# Designing a minibinder against a Gemmataceae acylphosphatase

A tryptophan, with its broad aromatic ring, sits on a helix of the target, an acylphosphatase from Gemmataceae. Two arginines share that helix, and a glycine-rich loop leads into it. An 86-residue minibinder is modelled against this surface.

Target sequence: MAKVVYYSGHVQGVGFRATTAWIARTHPQIRGWVRNLSDGRVELLADGESSAIETFLADVRERMADHITAEETFEREPDQALTGFRIAH

Starting binder: ETLDPAEVRRELFKLIKIVDARDAEGFSRFIDEKRQWVKDSGLPQNEKDSVDNMLDMLAELVEDSGGYSIDEVVRILKSMIYGFMQ

Here is the predicted structure of the unmutated complex.
């Protein structure tokens, strides 16, 4: 399955994308990407087994807690073309 | 051809020196040179992707660092680079 998360707050200009990709190195079952949106949010797509996604997202939230003021999570269709975790855009 | 761990460590130590010097132009050149080296290499695609992903993380931190002081960026970069050496 896949989930997309939108992070709001002081989330751009603080290394969010690099930190998320760094965390993904310790979650090898997770595929996806992270990117900045023009409206100031960060968009994170995580593709994998549901509990693995939850563990990965918890680590991201813990690491970036001081910068995040809100997050919204939505389910998405798996993307078969994904082969790892990368910074998009 | 495969990645030589000793060579990777030597290149990452060169990057540590560039980061310590706060040499933004040297950092950009290092990233560009390594991307070209990967492109020209005979490495398996999974190893090329691994190195490119590492370069992406380092470059992204620098590009997305306006909310940090230069000393904080240096500290975080060095932590990542040392992590890659494991």
């Amino acid at each position: 399955m896949a989930k997309v998360v939108y992070y709001s707050g002081h989330v751009q200009g603080v290394g969010f994308r690099a930190t998320t990709a760094w965390i993904a190195r310790t979650h090898p079952q997770i595929r996806g990407w992270v990117r900045n949106l023009s409206d100031g949010r960060v968009e994170l797509l995580a593709d994998g087994e549901s509990s693995a996604i939850e563990t990965f997202l918890a680590d991201v939230r813990e690491r970036m807690a001081d910068h995040i003021t809100a997050e919204e999570t939505f389910e998405r269709e798996p993307d078969q073309a994904l082969t790892g975790f990368r910074i998009a855009h | 051809e495969t990645l030589d761990p000793a060579e990777v460590r030597r290149e990452l130590f060169k990057l540590i020196k560039i980061v310590d010097a706060r040499d933004a132009e040297g950092f950009s050149r290092f990233i560009d040179e390594k991307r070209q080296w990967v492109k020209d290499s005979g490495l398996p695609q999974n190893e090329k992707d691994s190195v490119d992903n590492m370069l992406d993380m380092l470059a992204e931190l620098v590009e997305d660092s306006g909310g940090y002081s230069i000393d904080e960026v240096v500290r975080i970069l060095k932590s990542m680079i040392y992590g890659f050496m494991q």

All structures and outcomes here are computed, and binding has not been measured. Each round applies its edits to the best design so far.

## Round 1: D56Y

Binder Asp56, on helix 3, only grazes target Ile87. What does a tyrosine do here?

Prediction: The edit is expected to hurt and is dropped. The complex cannot be modelled reliably, so no contacts explain the result.

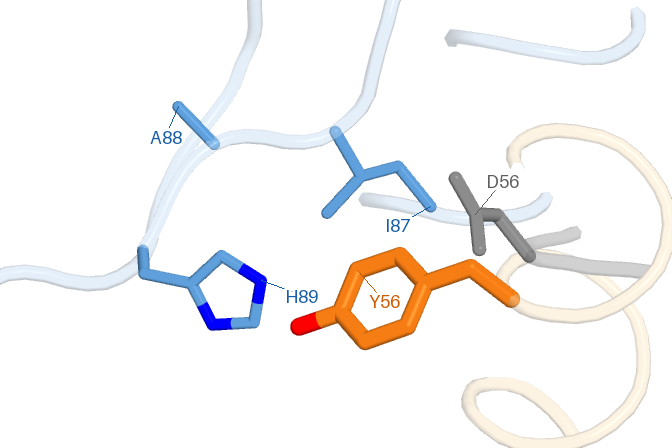
D56Y near target Ile87 and His89, with the old side chain gray, the new one orange and target residues blue. Here and below, any dashes link polar atoms that lie close in one sampled model; the discussion ignores those that don't recur across predictions.

## Round 2: M57I

Binder Met57, on helix 3, rests against target Ala21, Trp22 and Arg25. How does isoleucine compare?

Prediction: Predicted affinity is much higher, and M57I is kept. Ile57 retains those contacts and adds target Ala18, while binder Asn53 gains a hydrogen bond to target Arg25. A stiffer, branched side chain probably fits this helix face more snugly.

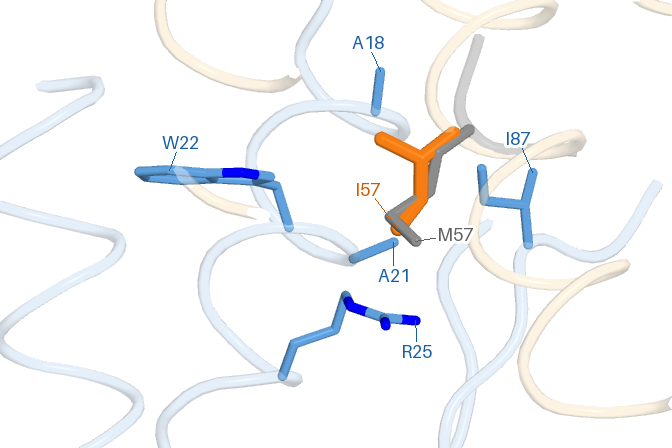
M57I beside target Ala18, Ala21, Trp22 and Arg25.

## Round 3: D64R

Binder Asp64, in a loop, hydrogen-bonds to the backbone of target Gly13, Val14 and Gly15. What if its charge is reversed?

Prediction: The variant is far inferior by the score and is discarded. Arg64 keeps only the backbone bond to Gly15 and some packing on Gly13. Its positive charge lies near target Arg17, which likely repels it.

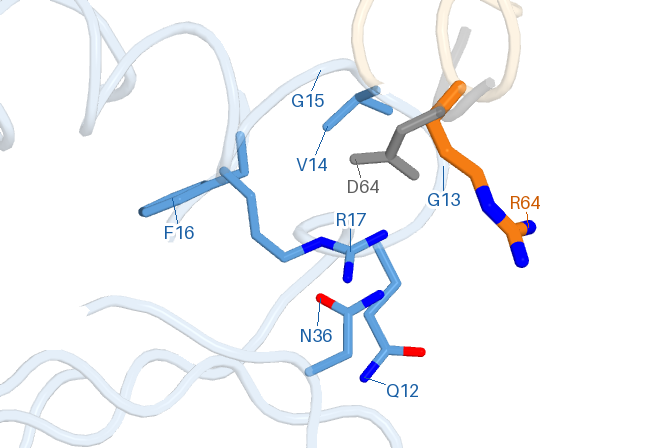
D64R near target Gly13, Gly15 and Arg17.

## Round 4: N53S and D64S

Binder Asn53, on helix 3, hydrogen-bonds to target Arg25, and Asp64 holds the target's glycine-rich loop. What happens with serine at both?

Prediction: Predicted affinity is much lower, so neither stays. Both serines merely brush the target, and binder Gly67 loses its bond to target Gly13. Serine may be too short, though the two effects cannot be separated.

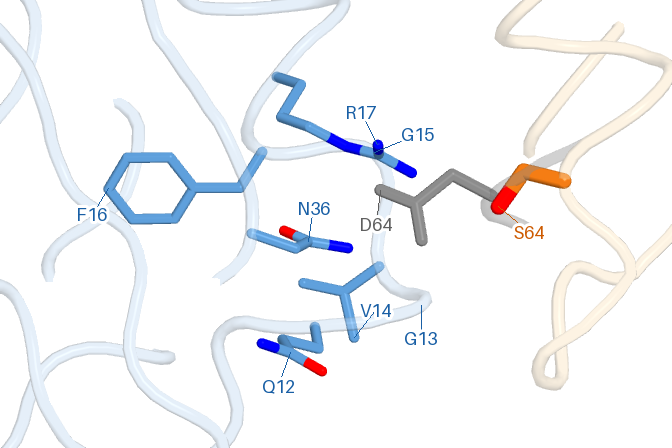
D64S near target Gly13, Val14 and Gly15.

## Round 5: I57V and E60R

Binder Ile57 lies against the target helix, while Glu60, also on helix 3, contacts target Ala18 and Ile87 and forms a salt bridge with Arg17. How do valine and arginine fare?

Prediction: The pair is expected to hurt badly and is set aside. No dependable pose emerges. Repulsion from target Arg17 and reduced packing are both possible causes.

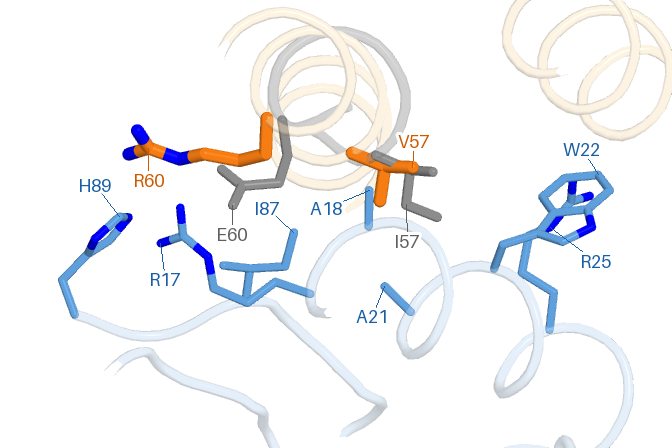
I57V and E60R facing target Arg17, Ala18 and Trp22.

## Round 6: D64T and G67L

Binder loop residues Asp64 and Gly67 both hydrogen-bond to target Gly13. What follows from threonine and leucine?

Prediction: By the score this design is far inferior, and it is dropped. Its placement is uncertain, but branched side chains might distort the binder loop.

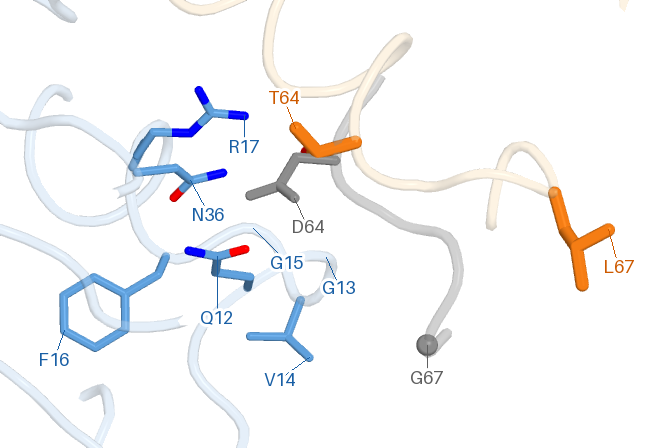
D64T and G67L beside target Gly13, Val14 and Gly15.

## Round 7: M54F and E60A

On helix 3, binder Met54 scarcely reaches target Arg25, while binder Glu60 pairs with target Arg17. What do phenylalanine and alanine change?

Prediction: Together they are expected to help, and both are carried forward. Phe54 meets target Trp22, and Ala60 still contacts target Ala18 and Ile87. Binder Glu63 takes up a salt bridge with target Arg17, and binder Ser50 hydrogen-bonds to target Arg25. Aromatic packing may contribute, but neither edit is tested alone.

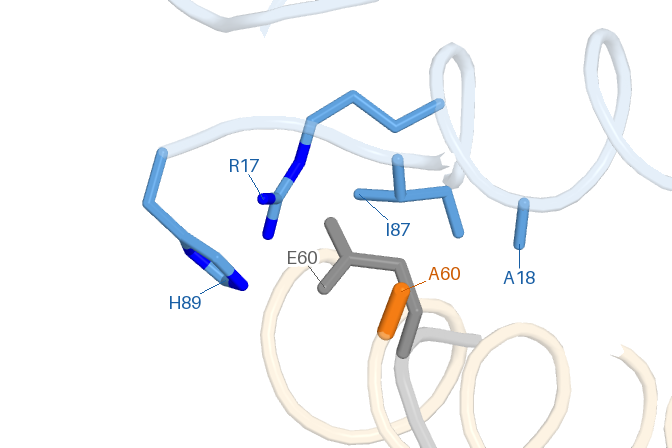
E60A near target Arg17, Ala18 and Ile87.

## Round 8: F54Y and D64P

Binder Phe54 touches target Trp22, and Asp64 now bonds to the target's Val14, Gly15, Arg17 and Asn36. How do tyrosine and proline compare?

Prediction: Predicted affinity is far lower, and both edits are dropped. There is no trustworthy pose to inspect, though proline's lack of both a charge and a backbone NH could matter.

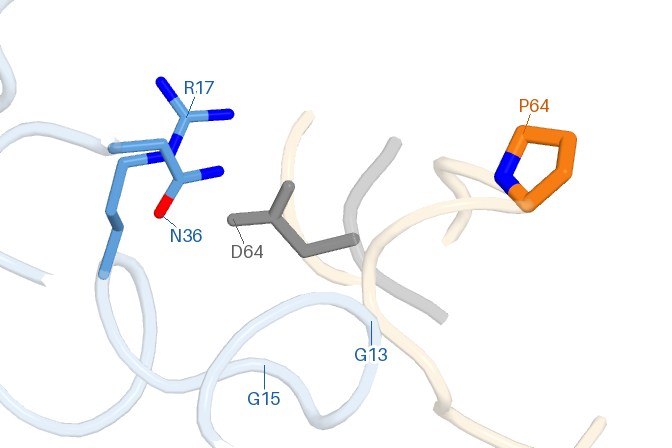
D64P, laid onto the earlier design's pose, near target Gly15, Arg17 and Asn36.

## Round 9: D56E

Binder Asp56 lies just within reach of target Ile87. Does a longer acid make a difference?

Prediction: Predicted affinity is essentially unchanged, so Asp56 stays. Glu56 does settle against Ile87, but the contact apparently adds little.

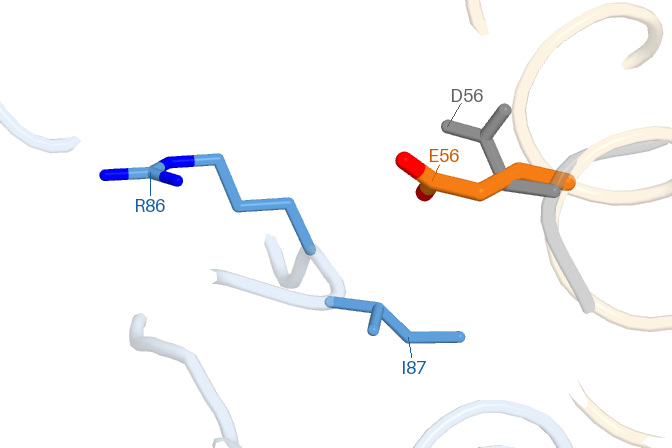
D56E beside target Arg86 and Ile87.

## Round 10: D64H

Binder Asp64 links the target's loop, Arg17 and Asn36. What does histidine do in its place?

Prediction: This edit is expected to hurt severely and is not kept. The binder cannot be placed with confidence. As with other replacements here, losing a compact, negative hydrogen-bond acceptor is a plausible cause.

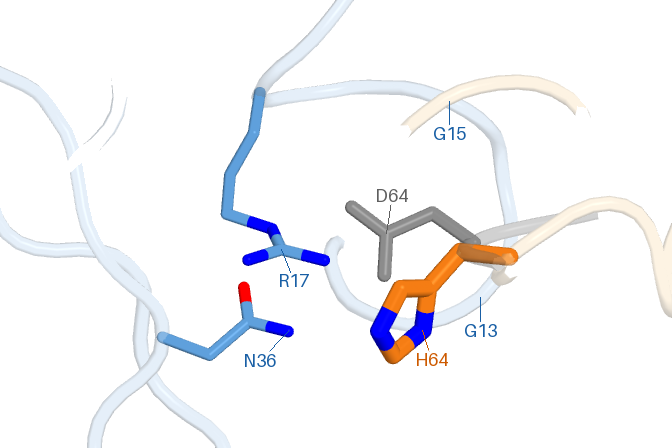
D64H near target Gly15, Arg17 and Asn36.

## Round 11: Y68N and F84V

Binder Tyr68, in the loop, leans on target Val14 and hydrogen-bonds to its backbone. Binder Phe84, on helix 4, contacts target Arg25. What if both rings go?

Prediction: The variant is inferior by the score and is left behind. Asn68 only skims the target loop, and Val84 touches target Trp22 instead of Arg25. Lost nonpolar surface at either position may be responsible.

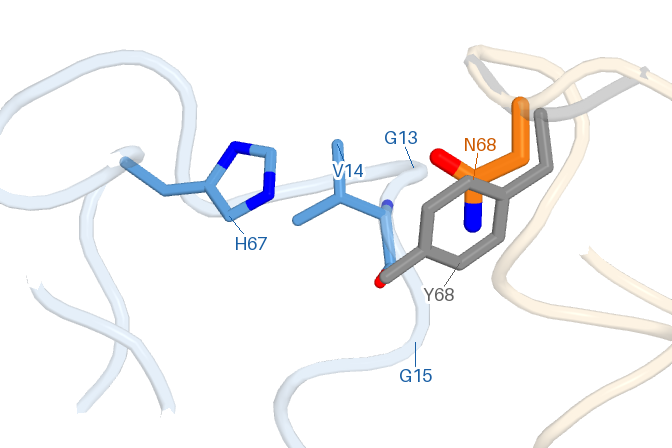
Y68N beside target Gly13, Val14 and Gly15.

## Round 12: Y68W and M80I

Binder Tyr68 sits on target Val14, and binder Met80, on helix 4, touches target Trp22. How do tryptophan and isoleucine fare?

Prediction: Predicted affinity is much lower, and neither is retained. Trp68 contacts target Val14 and Gly15 without the hydrogen bond. Ile80 still reaches target Trp22, but binder Phe54 no longer does, suggesting disturbed packing.

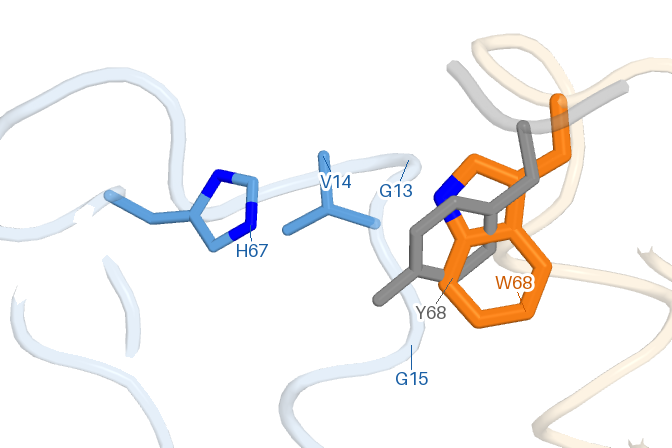
Y68W beside target Val14 and Gly15.

## Round 13: F84D

Binder Phe84 lies along target Arg25. What does an acid do there?

Prediction: It is expected to hurt greatly, so Phe84 stays. Asp84 forms no salt bridge and instead meets target Trp22, probably a poor setting for a charge. Binder Asp64 and Gly66 also lose their backbone pairing with the target loop.

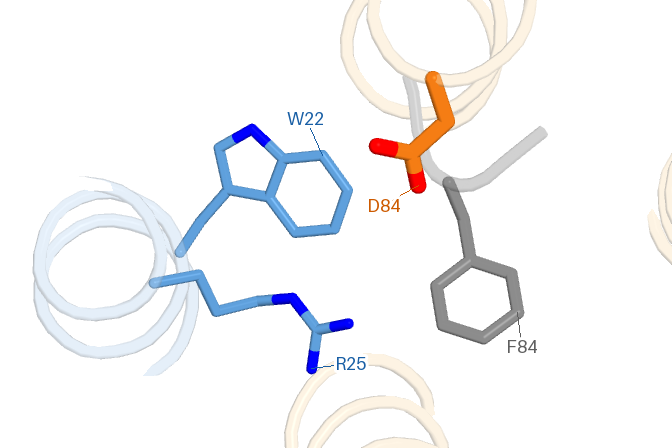
F84D near target Trp22 and Arg25.

## Round 14: N53E and D56L

Binder Asn53 hydrogen-bonds to target Arg25 and the backbone of target Phe85, while binder Asp56 grazes target Ile87. What comes of glutamate and leucine?

Prediction: Predicted affinity is lower, and the pair is dropped. Glu53 makes a salt bridge with Arg25 but gives up Phe85, Leu56 finds no lasting contact, and binder Glu63 parts from target Arg17. These losses may outweigh the new bridge.

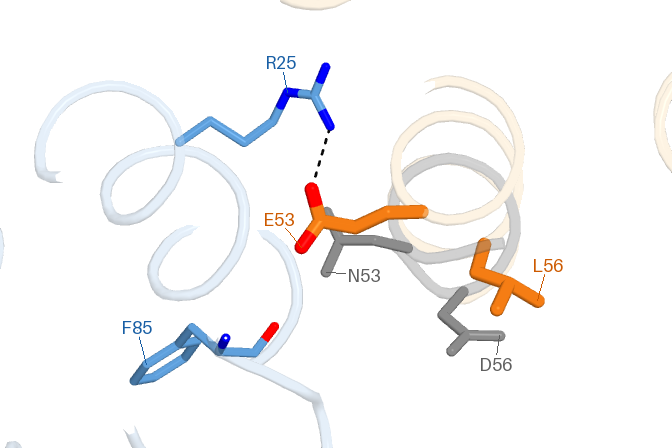
N53E and D56L with target Arg25 and Phe85.

## Round 15: S65H

Binder Ser65, in the loop, has only a glancing contact with target Gly13. How does histidine compare?

Prediction: The result is far inferior by the score, so serine remains. His65 touches Gly13 just as lightly, leaving the drop unexplained by contacts.

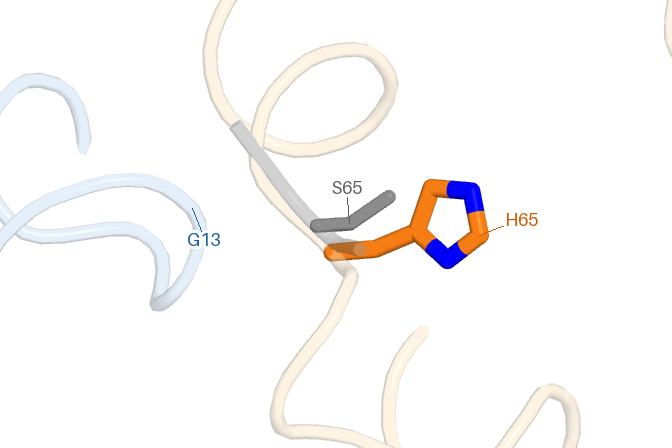
S65H near target Gly13.

## Round 16: Y68M

Binder Tyr68 both covers target Val14 and hydrogen-bonds to its backbone. What happens with methionine?

Prediction: Predicted affinity is higher, and Y68M is kept. Met68 packs against Val14 without the hydrogen bond, while binder Asp64 regains a bond to target Gly13 and packing on Gly15. A flexible nonpolar chain may let the two loops settle together.

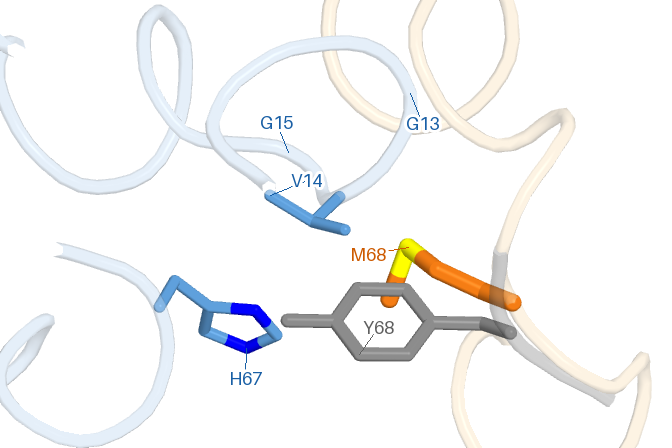
Y68M beside target Gly13, Val14 and Gly15.

## Round 17: S65T and M80N

Binder Ser65 brushes target Gly13, and binder Met80 now contacts target Ala18 and Trp22. What do threonine and asparagine bring?

Prediction: They are expected to hurt sharply and are discarded. Thr65 stays marginal, while Asn80 loses Ala18 and hardly reaches Trp22. Lost packing is a possible cause, but position 65 is also sensitive on its own.

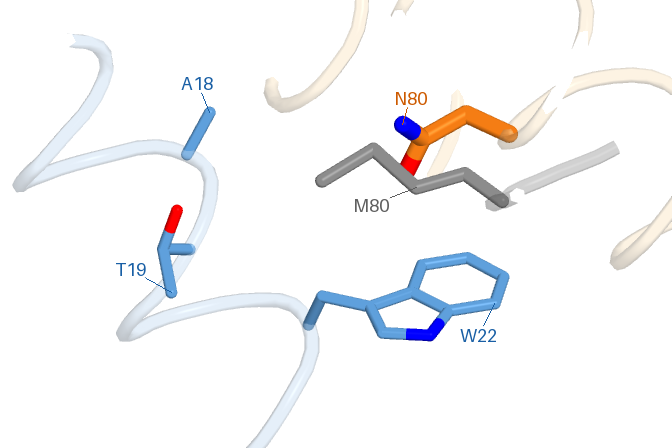
M80N near target Ala18, Thr19 and Trp22.

## Round 18: G67N and F84Y

Binder Gly67 pairs backbone to backbone with target Gly13, and binder Phe84 rests on target Arg25. How do asparagine and tyrosine compare?

Prediction: The design is about level by the score, and neither edit is adopted. Both contacts persist, and Asn67 adds a bond to the backbone of target Gln12. Binder Asp64 loses its bond to target Gly13, perhaps offsetting the gain.

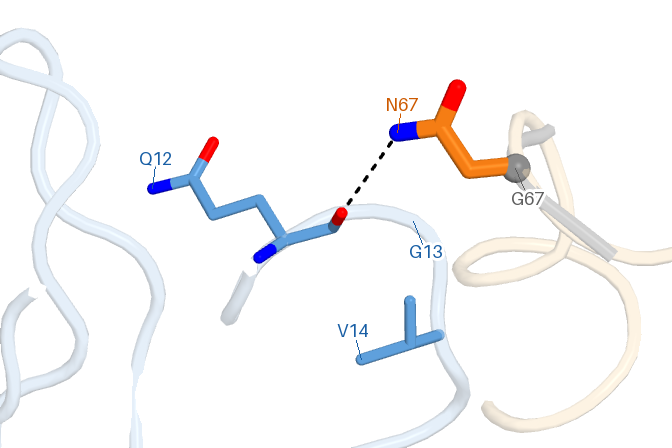
G67N beside target Gln12, Gly13 and Val14.

## The best design and what the target wants

The best design overall comes from round 16. It carries M54F, M57I, E60A and Y68M, has a confidently modelled interface, and is far superior to the start by the score.

Final binder: ETLDPAEVRRELFKLIKIVDARDAEGFSRFIDEKRQWVKDSGLPQNEKDSVDNFLDILAALVEDSGGMSIDEVVRILKSMIYGFMQ

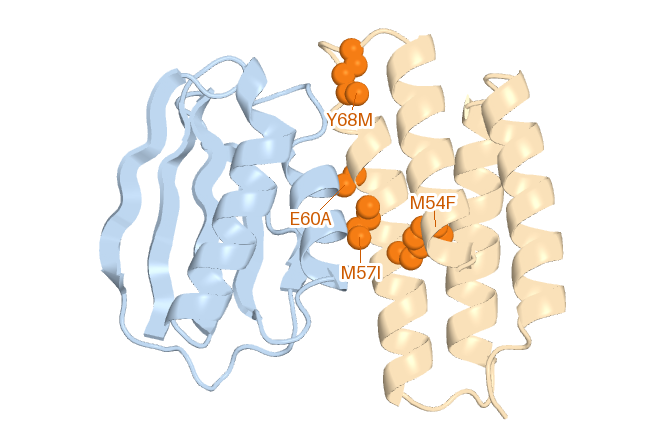
The final complex, with the target pale blue, the binder pale orange and the side chains that differ from the start as orange spheres.

Against the target helix, the predictions favor nonpolar side chains. Binder Ile57 spans target Ala18, Ala21, Trp22 and Arg25, binder Phe54 and Met80 join it on the tryptophan, and an aromatic ring at binder position 84 lies on Arg25. Around this patch, binder Ser50 and Asn53 hydrogen-bond to target Arg25. Alanine suffices at position 60, with binder Glu63 and Asp64 pairing with target Arg17.

At the target's glycine-rich loop, the predictions favor binder Asp64, backbone hydrogen bonds from positions 66 and 67, serine at 65, and methionine at 68 against target Val14. Every variant that replaces Asp64 has much lower predicted affinity. The predictions also argue against an acid at 84, tyrosine at 56 and positive charge near target Arg17, and, less firmly because the edits are paired, against short polar side chains at 68 and 80.